User: The target is a Suppressor of fused-like domain-containing protein from Bacteroidota.

Target sequence: MELIKHIEKYLGVITKGESISHEKDQKFLFAKFRDLPIENVTTYTSLGLSNHVLAIKDDKNVRIEILFSIYTEQESERVTDLLFYVANKIIDKHKFPLRGQIIDIPESILEDSSLTSLYVSIPVFFDENFAVLKGTNPDTVFAWLFPIYKEEKDFIVKHGWSKFEDILENGECDFWDLNRENIDL

Starting binder: MSDDDDNDWNPSIDEITRRAAANPEDSPNAYRLGIESDDLREAVRAAFDRLRGLRERVLDALRRGERPRRR

Co-folded model of the target and the binder:
């Protein structure tokens, strides 16, 4: 129950009707939190992805849960399919997605959106103490994933994640909009 | 499953590490390299400090009822 207590402490009470499960032998769920981190945004949080220990480099390991946030009006089964695809891809790779790395998504999964990938970030719009759950072995990290376009992915690959985050810090991005404008790179 | 290096994310951790040797600002992020719990918390704090302006602008937009400006 450490995971559930941690999430409820920082994000809110998990209601039974907001748990999402997928077909097949998945060993995790997603919870939804509306009006979080801001009004009219829905944040999805995985529950149980941290049952898997993920490798980094040099025999170091970590556990993960993921967050994904969109305008509430953009909730859909396609978003749900995306989240389960991503969680299963993380499990299958058995590799921890570091801040600054990119998770490619199937072009058809969001149908009419031009978004191609998810950027791996920290949950910067939440309490700093939410980001790491202590007491698991190894520790559990909460990663915020947000959608990016091909041009943004290409920039990160060419110039590095640190320069991308400098642009985020000095600019504006509508992180919640699956049809947002490209970031001015 | 001994071939984990061939099944890495993009950019790979080796590429990030190589870039960091040339540009220290490209060092692995707050979750870098599975460092001890205390190091991980410090790295998270540093990342929050770096992104403080972004956090404040986005959260402040809620008070005005505005979406972030578009270009």
């Amino acid at each position: 129950m450490e995971l559930i207590k941690h999430i409820e402490k920082y994000l809110g009470v998990i209601t039974k009707g907001e748990s999402i499960s997928h077909e097949k032998d998945q060993k995790f769920l997603f919870a939804k939190f509306r009006d979080l981190p801001i009004e009219n945004v829905t944040t999805y949080t995985s529950l149980g992805l941290s049952n898997h220990v993920l490798a980094i480099k040099d025999d170091k390991n970590v556990r993960i849960e993921i967050l994904f946030s969109i305008y509430t009006e953009q909730e859909s089964e396609r978003v749900t399919d995306l989240l389960f695809y991503v969680a299963n891809k993380i499990i299958d790779k058995h590799k921890f997605p570091l801040r600054g790395q990119i998770i490619d998504i199937p072009e058809s999964i969001l149908e009419d959106s031009s978004l191609t990938s998810l950027y791996v970030s920290i949950p910067v719009f939440f309490d700093e103490n939410f980001a790491v759950l202590k007491g698991t072995n190894p520790d559990t990290v909460f990663a915020w994933l947000f959608p990016i376009y091909k041009e943004e992915k290409d920039f990160i690959v060419k110039h590095g994640w640190s320069k991308f985050e400098d642009i985020l810090e000095n600019g504006e991005c509508d992180f919640w909009d699956l049809n947002r404008e490209n970031i001015d790179l | 499953m001994s071939d984990d290096d061939d099944n890495d994310w993009n950019p790979s951790i080796d590429e990030i590490t190589r870039r960091a040797a040339a540009n220290p600002e490209d060092s692995p992020n707050a979750y870098r390299l599975g460092i001890e719990s205390d190091d991980l918390r410090e790295a998270v704090r540093a990342a929050f400090d770096r992104l403080r302006g972004l956090r404040e602008r986005v959260l402040d937009a809620l008070r005005r009822g505005e979406r972030p400006r578009r270009r």

All structures and binding outcomes here are computed, not measured.

What does N10S/R32W/L40P do to the binder?

Reply: It is predicted to stabilize the complex and becomes the incumbent. In binder helix 2, Arg32 has no lasting contact, whereas Trp32 lies against target Phe96, Leu98 and Arg99. Binder Ser10 preserves a loop backbone hydrogen bond with target Ile102, and Pro40 in helix 3 trades target Asp139 for Lys134. An aromatic ring on a largely nonpolar patch is a plausible cause, but no edit is isolated.

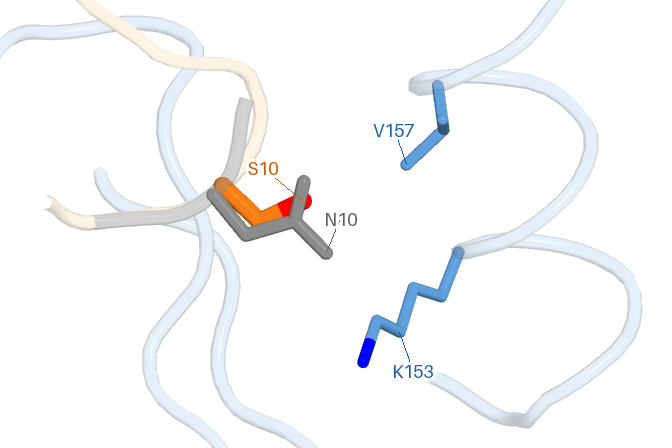
N10S near target Lys153 and Val157, with the old side chain gray, the new one orange and target residues blue. In every panel, a dashed line is a polar contact in that particular model; the discussion ignores those that don't recur across predictions.

User: What about D6H/D26G/F48G?

Reply: This candidate is expected to reduce affinity sharply and is dropped. The binder cannot be placed reliably. Glycine removes the helix 3 ring that covers target Ile122, Pro123 and Val124, and may loosen that helix. Binder Asp26, which hydrogen-bonds to target Ser162, also goes, as does the peripheral Asp6.

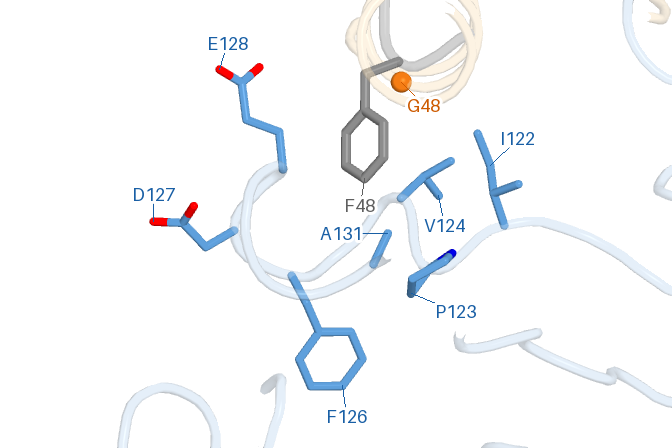
F48G beside target Ile122, Pro123, Val124 and Glu128.

User: And D26S/E36Y?

Reply: Predicted affinity is about unchanged, so the incumbent stays. In the binder's loops, Ser26 lets go of target Ser162, while Tyr36 exchanges a salt bridge with target Lys60 for packing against Ile56, Lys57 and Leu98. Gains and losses may cancel.

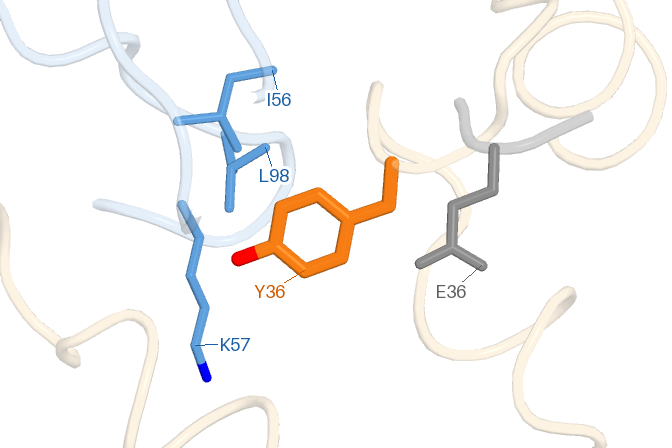
E36Y near target Ile56, Lys57 and Leu98, with the old binder overlaid on the new pose.

User: How does F48L fare?

Reply: It leaves predicted stability much the same and is not kept. Leucine loses target Pro123 but still reaches Ile122, Val124 and Glu128, suggesting that nonpolar bulk suffices here without a ring.

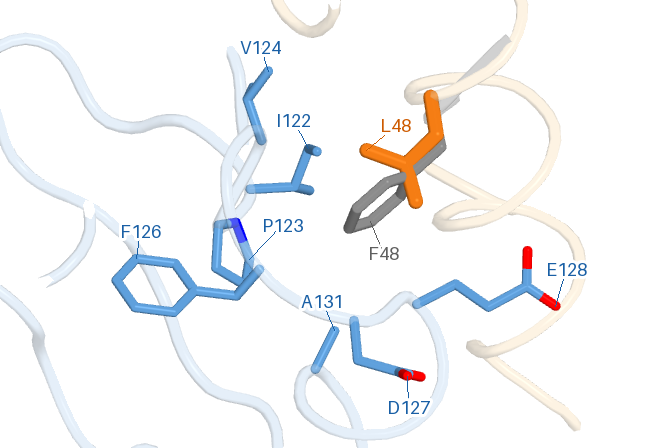
F48L beside target Ile122, Pro123, Val124 and Glu128.

User: What happens with N29A?

Reply: It is expected to enhance affinity and is carried forward. Binder Asn29 in helix 2 has no stable partner, while alanine grazes target Val132 and Val141. A small nonpolar group may suit those valines, but the whole pose shifts, so the benefit may be indirect.

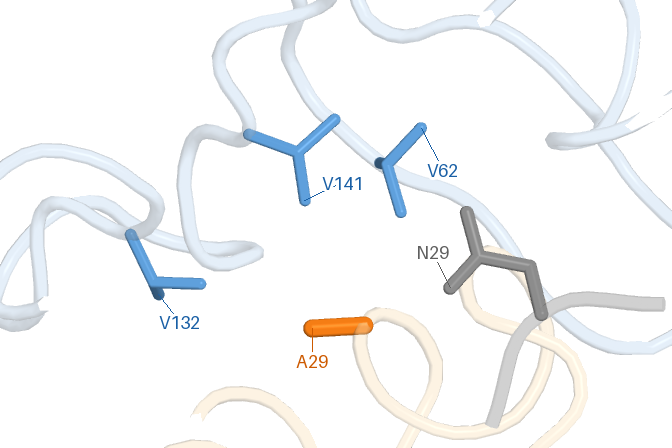
N29A near target Val62, Val132 and Val141, with the old binder overlaid on the new pose.

User: What about D8N/L54F/L62R?

Reply: Predicted affinity holds level, and the incumbent remains. Binder Asn8 gives up loop salt bridges to target Lys89 and Lys93. In helix 3, Phe54 keeps target Phe125 and Phe175 and adds neighbors including Leu168, possibly compensating. Binder Arg62 touches target Ile38 as leucine does.

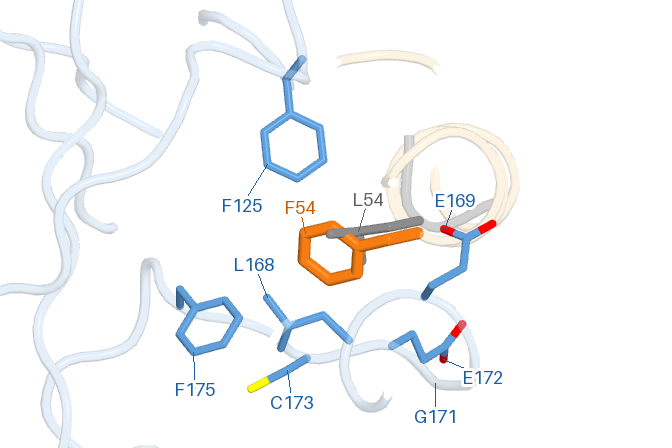
L54F among target Phe125, Leu168 and Phe175.

User: And A22R?

Reply: No real change in stability is predicted, so it is set aside. This helix 1 position stays on the fringe: alanine skims target Lys57, and arginine skims Asp58 and Asp59 without forming a salt bridge.

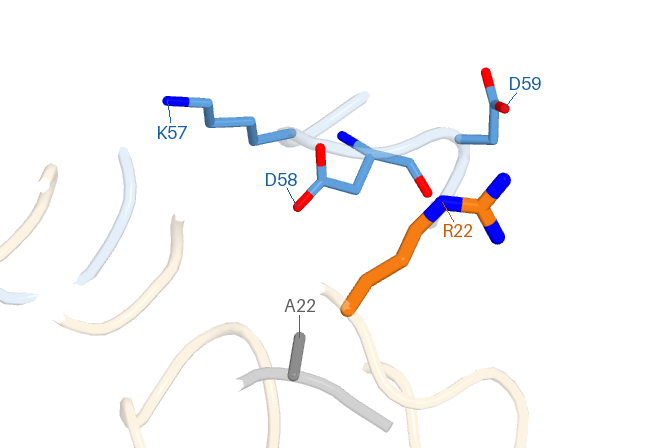
A22R near target Lys57, Asp58 and Asp59.

User: How does S12A/R45Q/L62E compare?

Reply: Expected affinity roughly matches the incumbent's, and nothing is kept. Binder Ala12 loses loop contacts with target Ile156 and Gly160. In helix 3, Gln45 forfeits a salt bridge to target Glu128, while Glu62 hydrogen-bonds to the backbone of target Glu39 but sits near its negative charge.

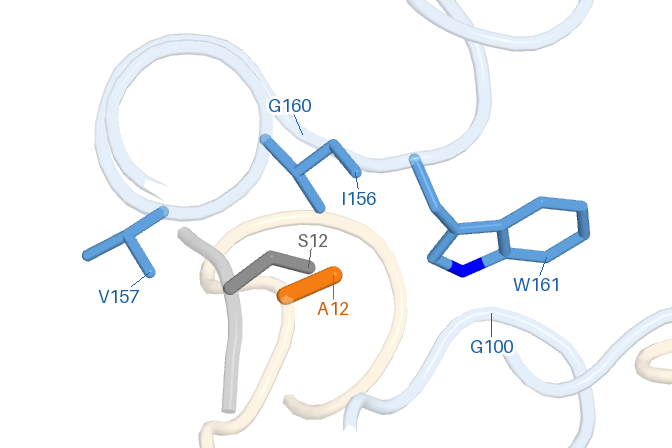
S12A near target Ile156 and Gly160.

User: What does S12P/D26V do?

Reply: It is predicted to stabilize the complex greatly and becomes the incumbent. Binder Val26 retains a backbone hydrogen bond to target Lys60 and adds packing there. Binder Pro12 leaves target Ile156 and Gly160, but neighboring Pro11 and Asn7 gain hydrogen bonds to target Gln101. Proline may stiffen the loop favorably, though either edit could be responsible.

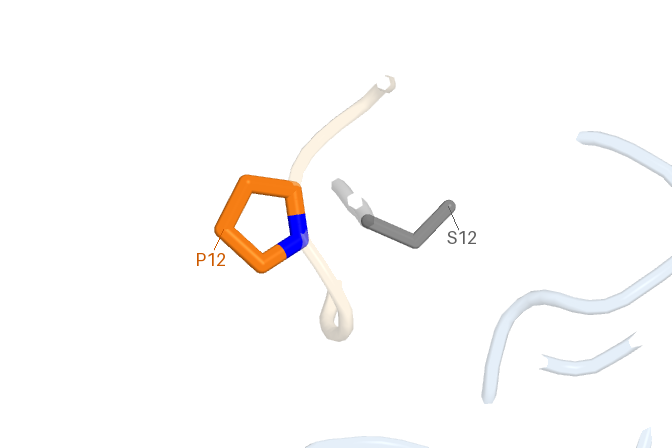
S12P, with the old binder overlaid on the new pose and no target residue close enough to draw.

User: And R71L?

Reply: Affinity is expected to fall, so the incumbent stands. The binder's terminal arginine has no regular partner, while leucine meets target Glu181. Binder Asn7 loses its distant bond to target Gln101, but the contacts offer no clear explanation.

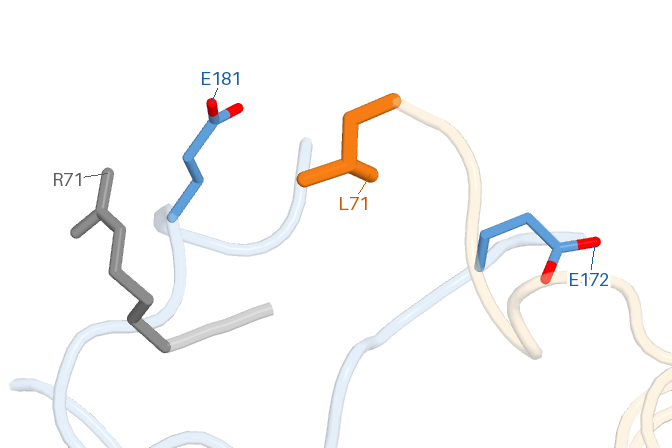
R71L near target Glu172 and Glu181, with the old binder overlaid on the new pose.

User: What about P11R/R50N/L51I?

Reply: This candidate is predicted to destabilize the complex severely and is discarded. Binder Arg11 loses proline's hold on target Gln101, Ile156 and Val157. In helix 3, the shorter, neutral Asn50 lacks arginine's hydrogen bonds to target Ser162 and salt bridge to Asp166. Binder Ile51 keeps leucine's partners, making it a less likely cause.

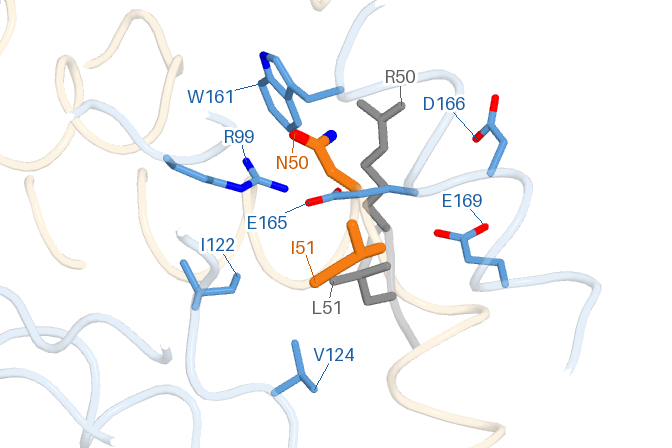
L51I and R50N near target Ile122, Val124, Glu165 and Asp166.

User: How does I13L/R41E fare?

Reply: It is expected to reduce affinity and is not adopted. Glu41 in binder helix 3 turns a like-charge pairing with target Lys134 into a salt bridge, yet Leu13 in the loop loses target Leu98. Loop fit may matter more than that charge pair.

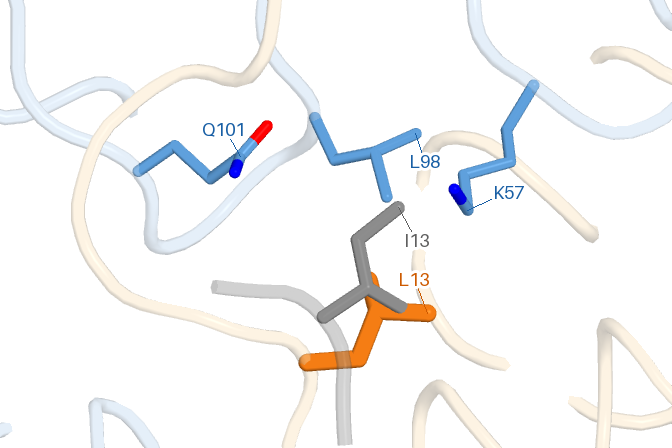
I13L beside target Lys57, Leu98 and Gln101.

User: And S10L/A47D?

Reply: Strong destabilization is predicted, so the incumbent stays. No dependable pose emerges. In the incumbent, Ser10 pairs with the backbone of target Ile102, and Ala47 in helix 3 lightly brushes target Arg99 and Ile122. A carboxylate beside that isoleucine could be costly, but this candidate cannot separate the edits.

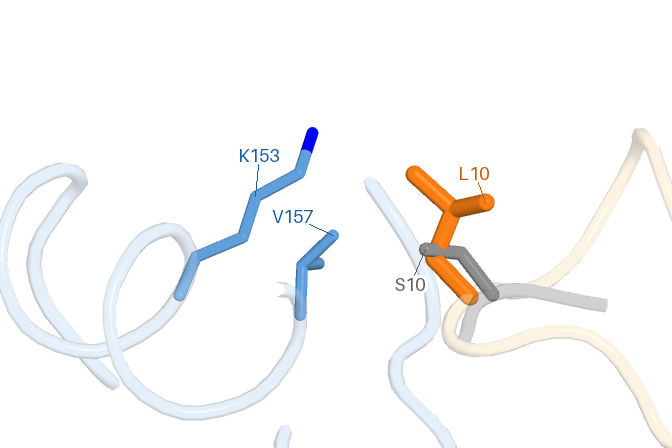
S10L near target Lys153 and Val157.

User: What happens with W9Q?

Reply: It is predicted to destabilize the complex and is dropped. Trp9 in the binder's loop spreads across target Lys93, Lys95, Phe96, Pro97, Gln101 and Ile103. Glutamine offers only a backbone hydrogen bond to Gln101, which apparently cannot replace the broad ring.

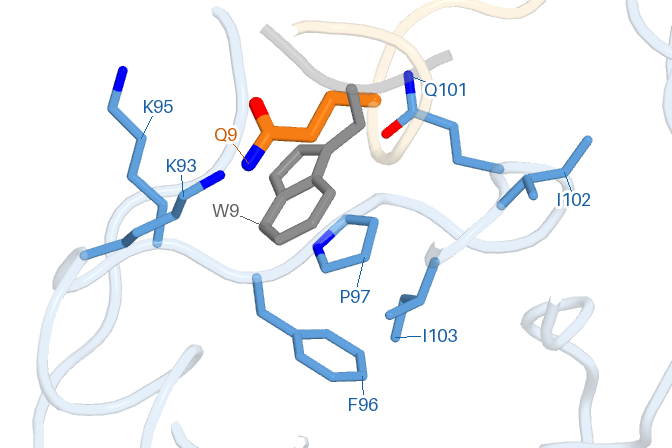
W9Q among target Lys93, Phe96, Pro97, Gln101 and Ile103.

User: What about R50L/L54Y?

Reply: A large drop in affinity is expected, and neither edit is kept. Binder Leu50 loses the polar links to target Ser162 and Asp166, while Tyr54 retains its packing and adds a hydrogen bond to the backbone of target Cys173. Both candidates lacking Arg50 fare badly, implicating its loss without isolating it.

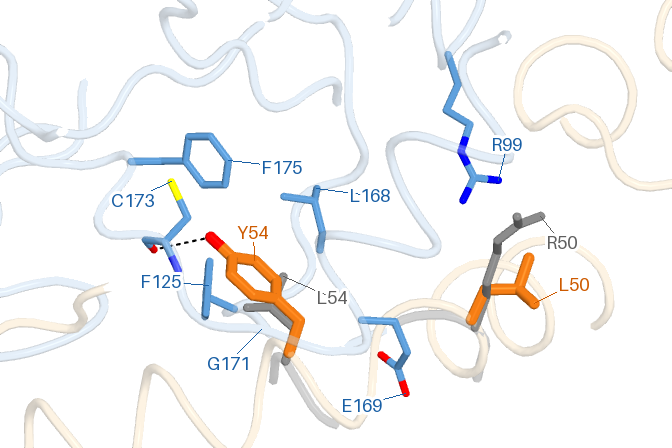
L54Y and R50L near target Arg99, Phe125, Glu169 and Cys173.

User: How does I13D/W32L/L54F compare?

Reply: It is predicted to destabilize the complex greatly, leaving the incumbent in place. Binder Asp13 abandons target Lys57 and Leu98. Binder Leu32 fills less of tryptophan's pocket, losing target Ile64, Val120 and Ala143. Binder Phe54 packs more widely but loses a backbone bond to target Glu169. Since L54F appears in an earlier neutral candidate, the other edits are likelier causes.

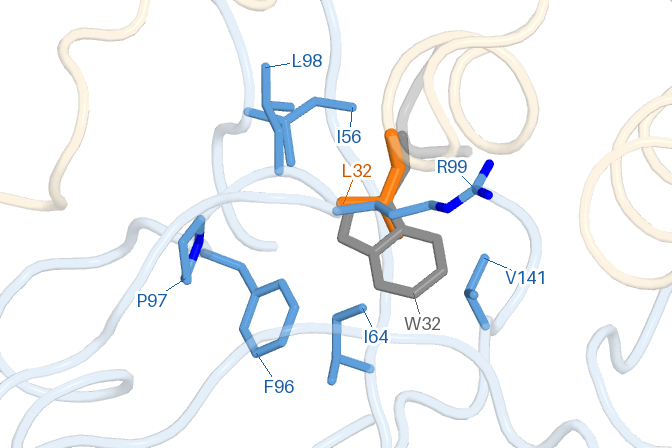
W32L among target Ile56, Ile64, Phe96, Leu98 and Val141.

User: And S10L alone?

Reply: It is expected to reduce affinity and is set aside. Leucine keeps the backbone bond to target Ile102 and adds Val157, but binder Ala21 and Pro28 lose packing around target Lys57 to Lys60, perhaps because the extra bulk nudges the binder. The loss is milder than with S10L/A47D, suggesting that A47D adds harm.

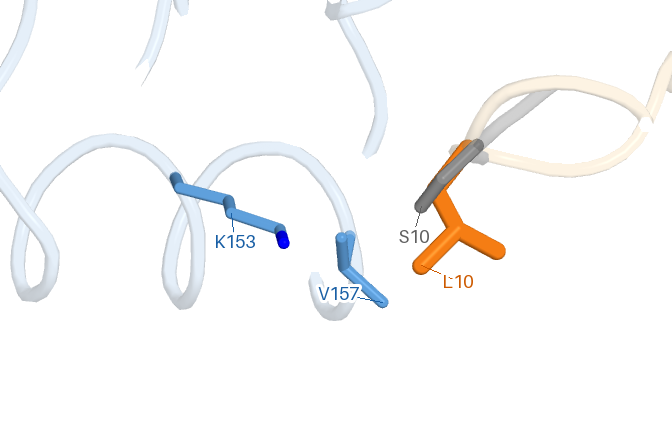
S10L beside target Lys153 and Val157.

User: What does P11L/L33I/R71Y do?

Reply: The complex is predicted to be less stable, so the incumbent remains. Binder Leu11 touches target Ile102 and Val157 but loses Gln101 and Ile156. Ile33 in helix 2 keeps its backbone bond to target Arg99, and binder Tyr71 finds no lasting partner, so losing proline is a plausible cause.

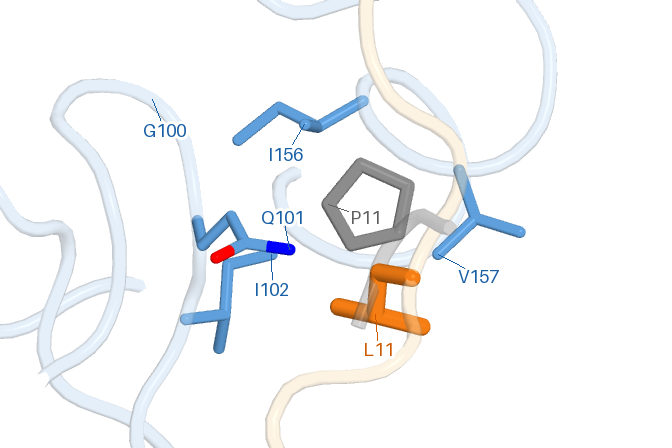
P11L near target Gln101, Ile102, Ile156 and Val157.

User: Which design is best overall?

Reply: The incumbent carrying N10S/S12P/D26V/N29A/R32W/L40P is expected to enhance affinity greatly over the start, with a confidently modelled interface.

Final binder: MSDDDDNDWSPPIDEITRRAAANPEVSPAAYWLGIESDDPREAVRAAFDRLRGLRERVLDALRRGERPRRR

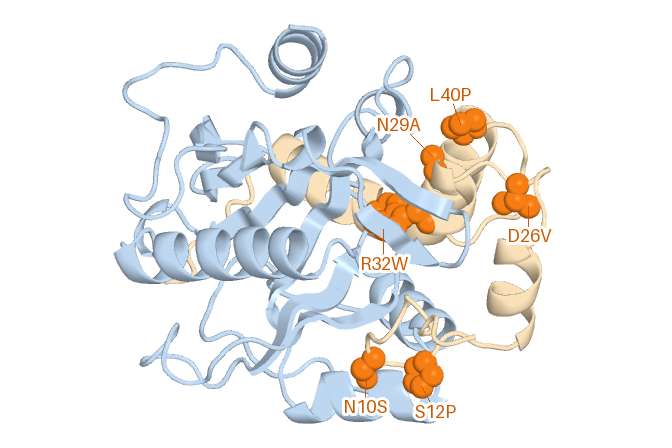
The final complex, with the target pale blue, the binder pale orange and side chains that differ from the start as orange spheres.

User: What does this target want from a binder?

Reply: The predictions favor large aromatics around target Phe96: binder Trp9 across Pro97 and Ile103, and binder Trp32 in the pocket lined by Ile56, Leu98 and Val141. In the binder's first loop they favor a small residue at 10, prolines at 11 and 12, and isoleucine at 13, with backbone bonds to target Gln101 and Ile102. Compact nonpolar side chains suit binder positions 26 and 29.

Along binder helix 3, they favor hydrophobic bulk at 48, 51 and 54 against target Ile122, Val124 and Phe125, plus arginine at 50 to reach target Ser162 and Asp166. They argue against shrinking either tryptophan, leucine at 10 or 71, aspartate at 13 or 47, glycine at 48, and replacing Pro11 or Arg50, although many of these preferences rest on combined edits.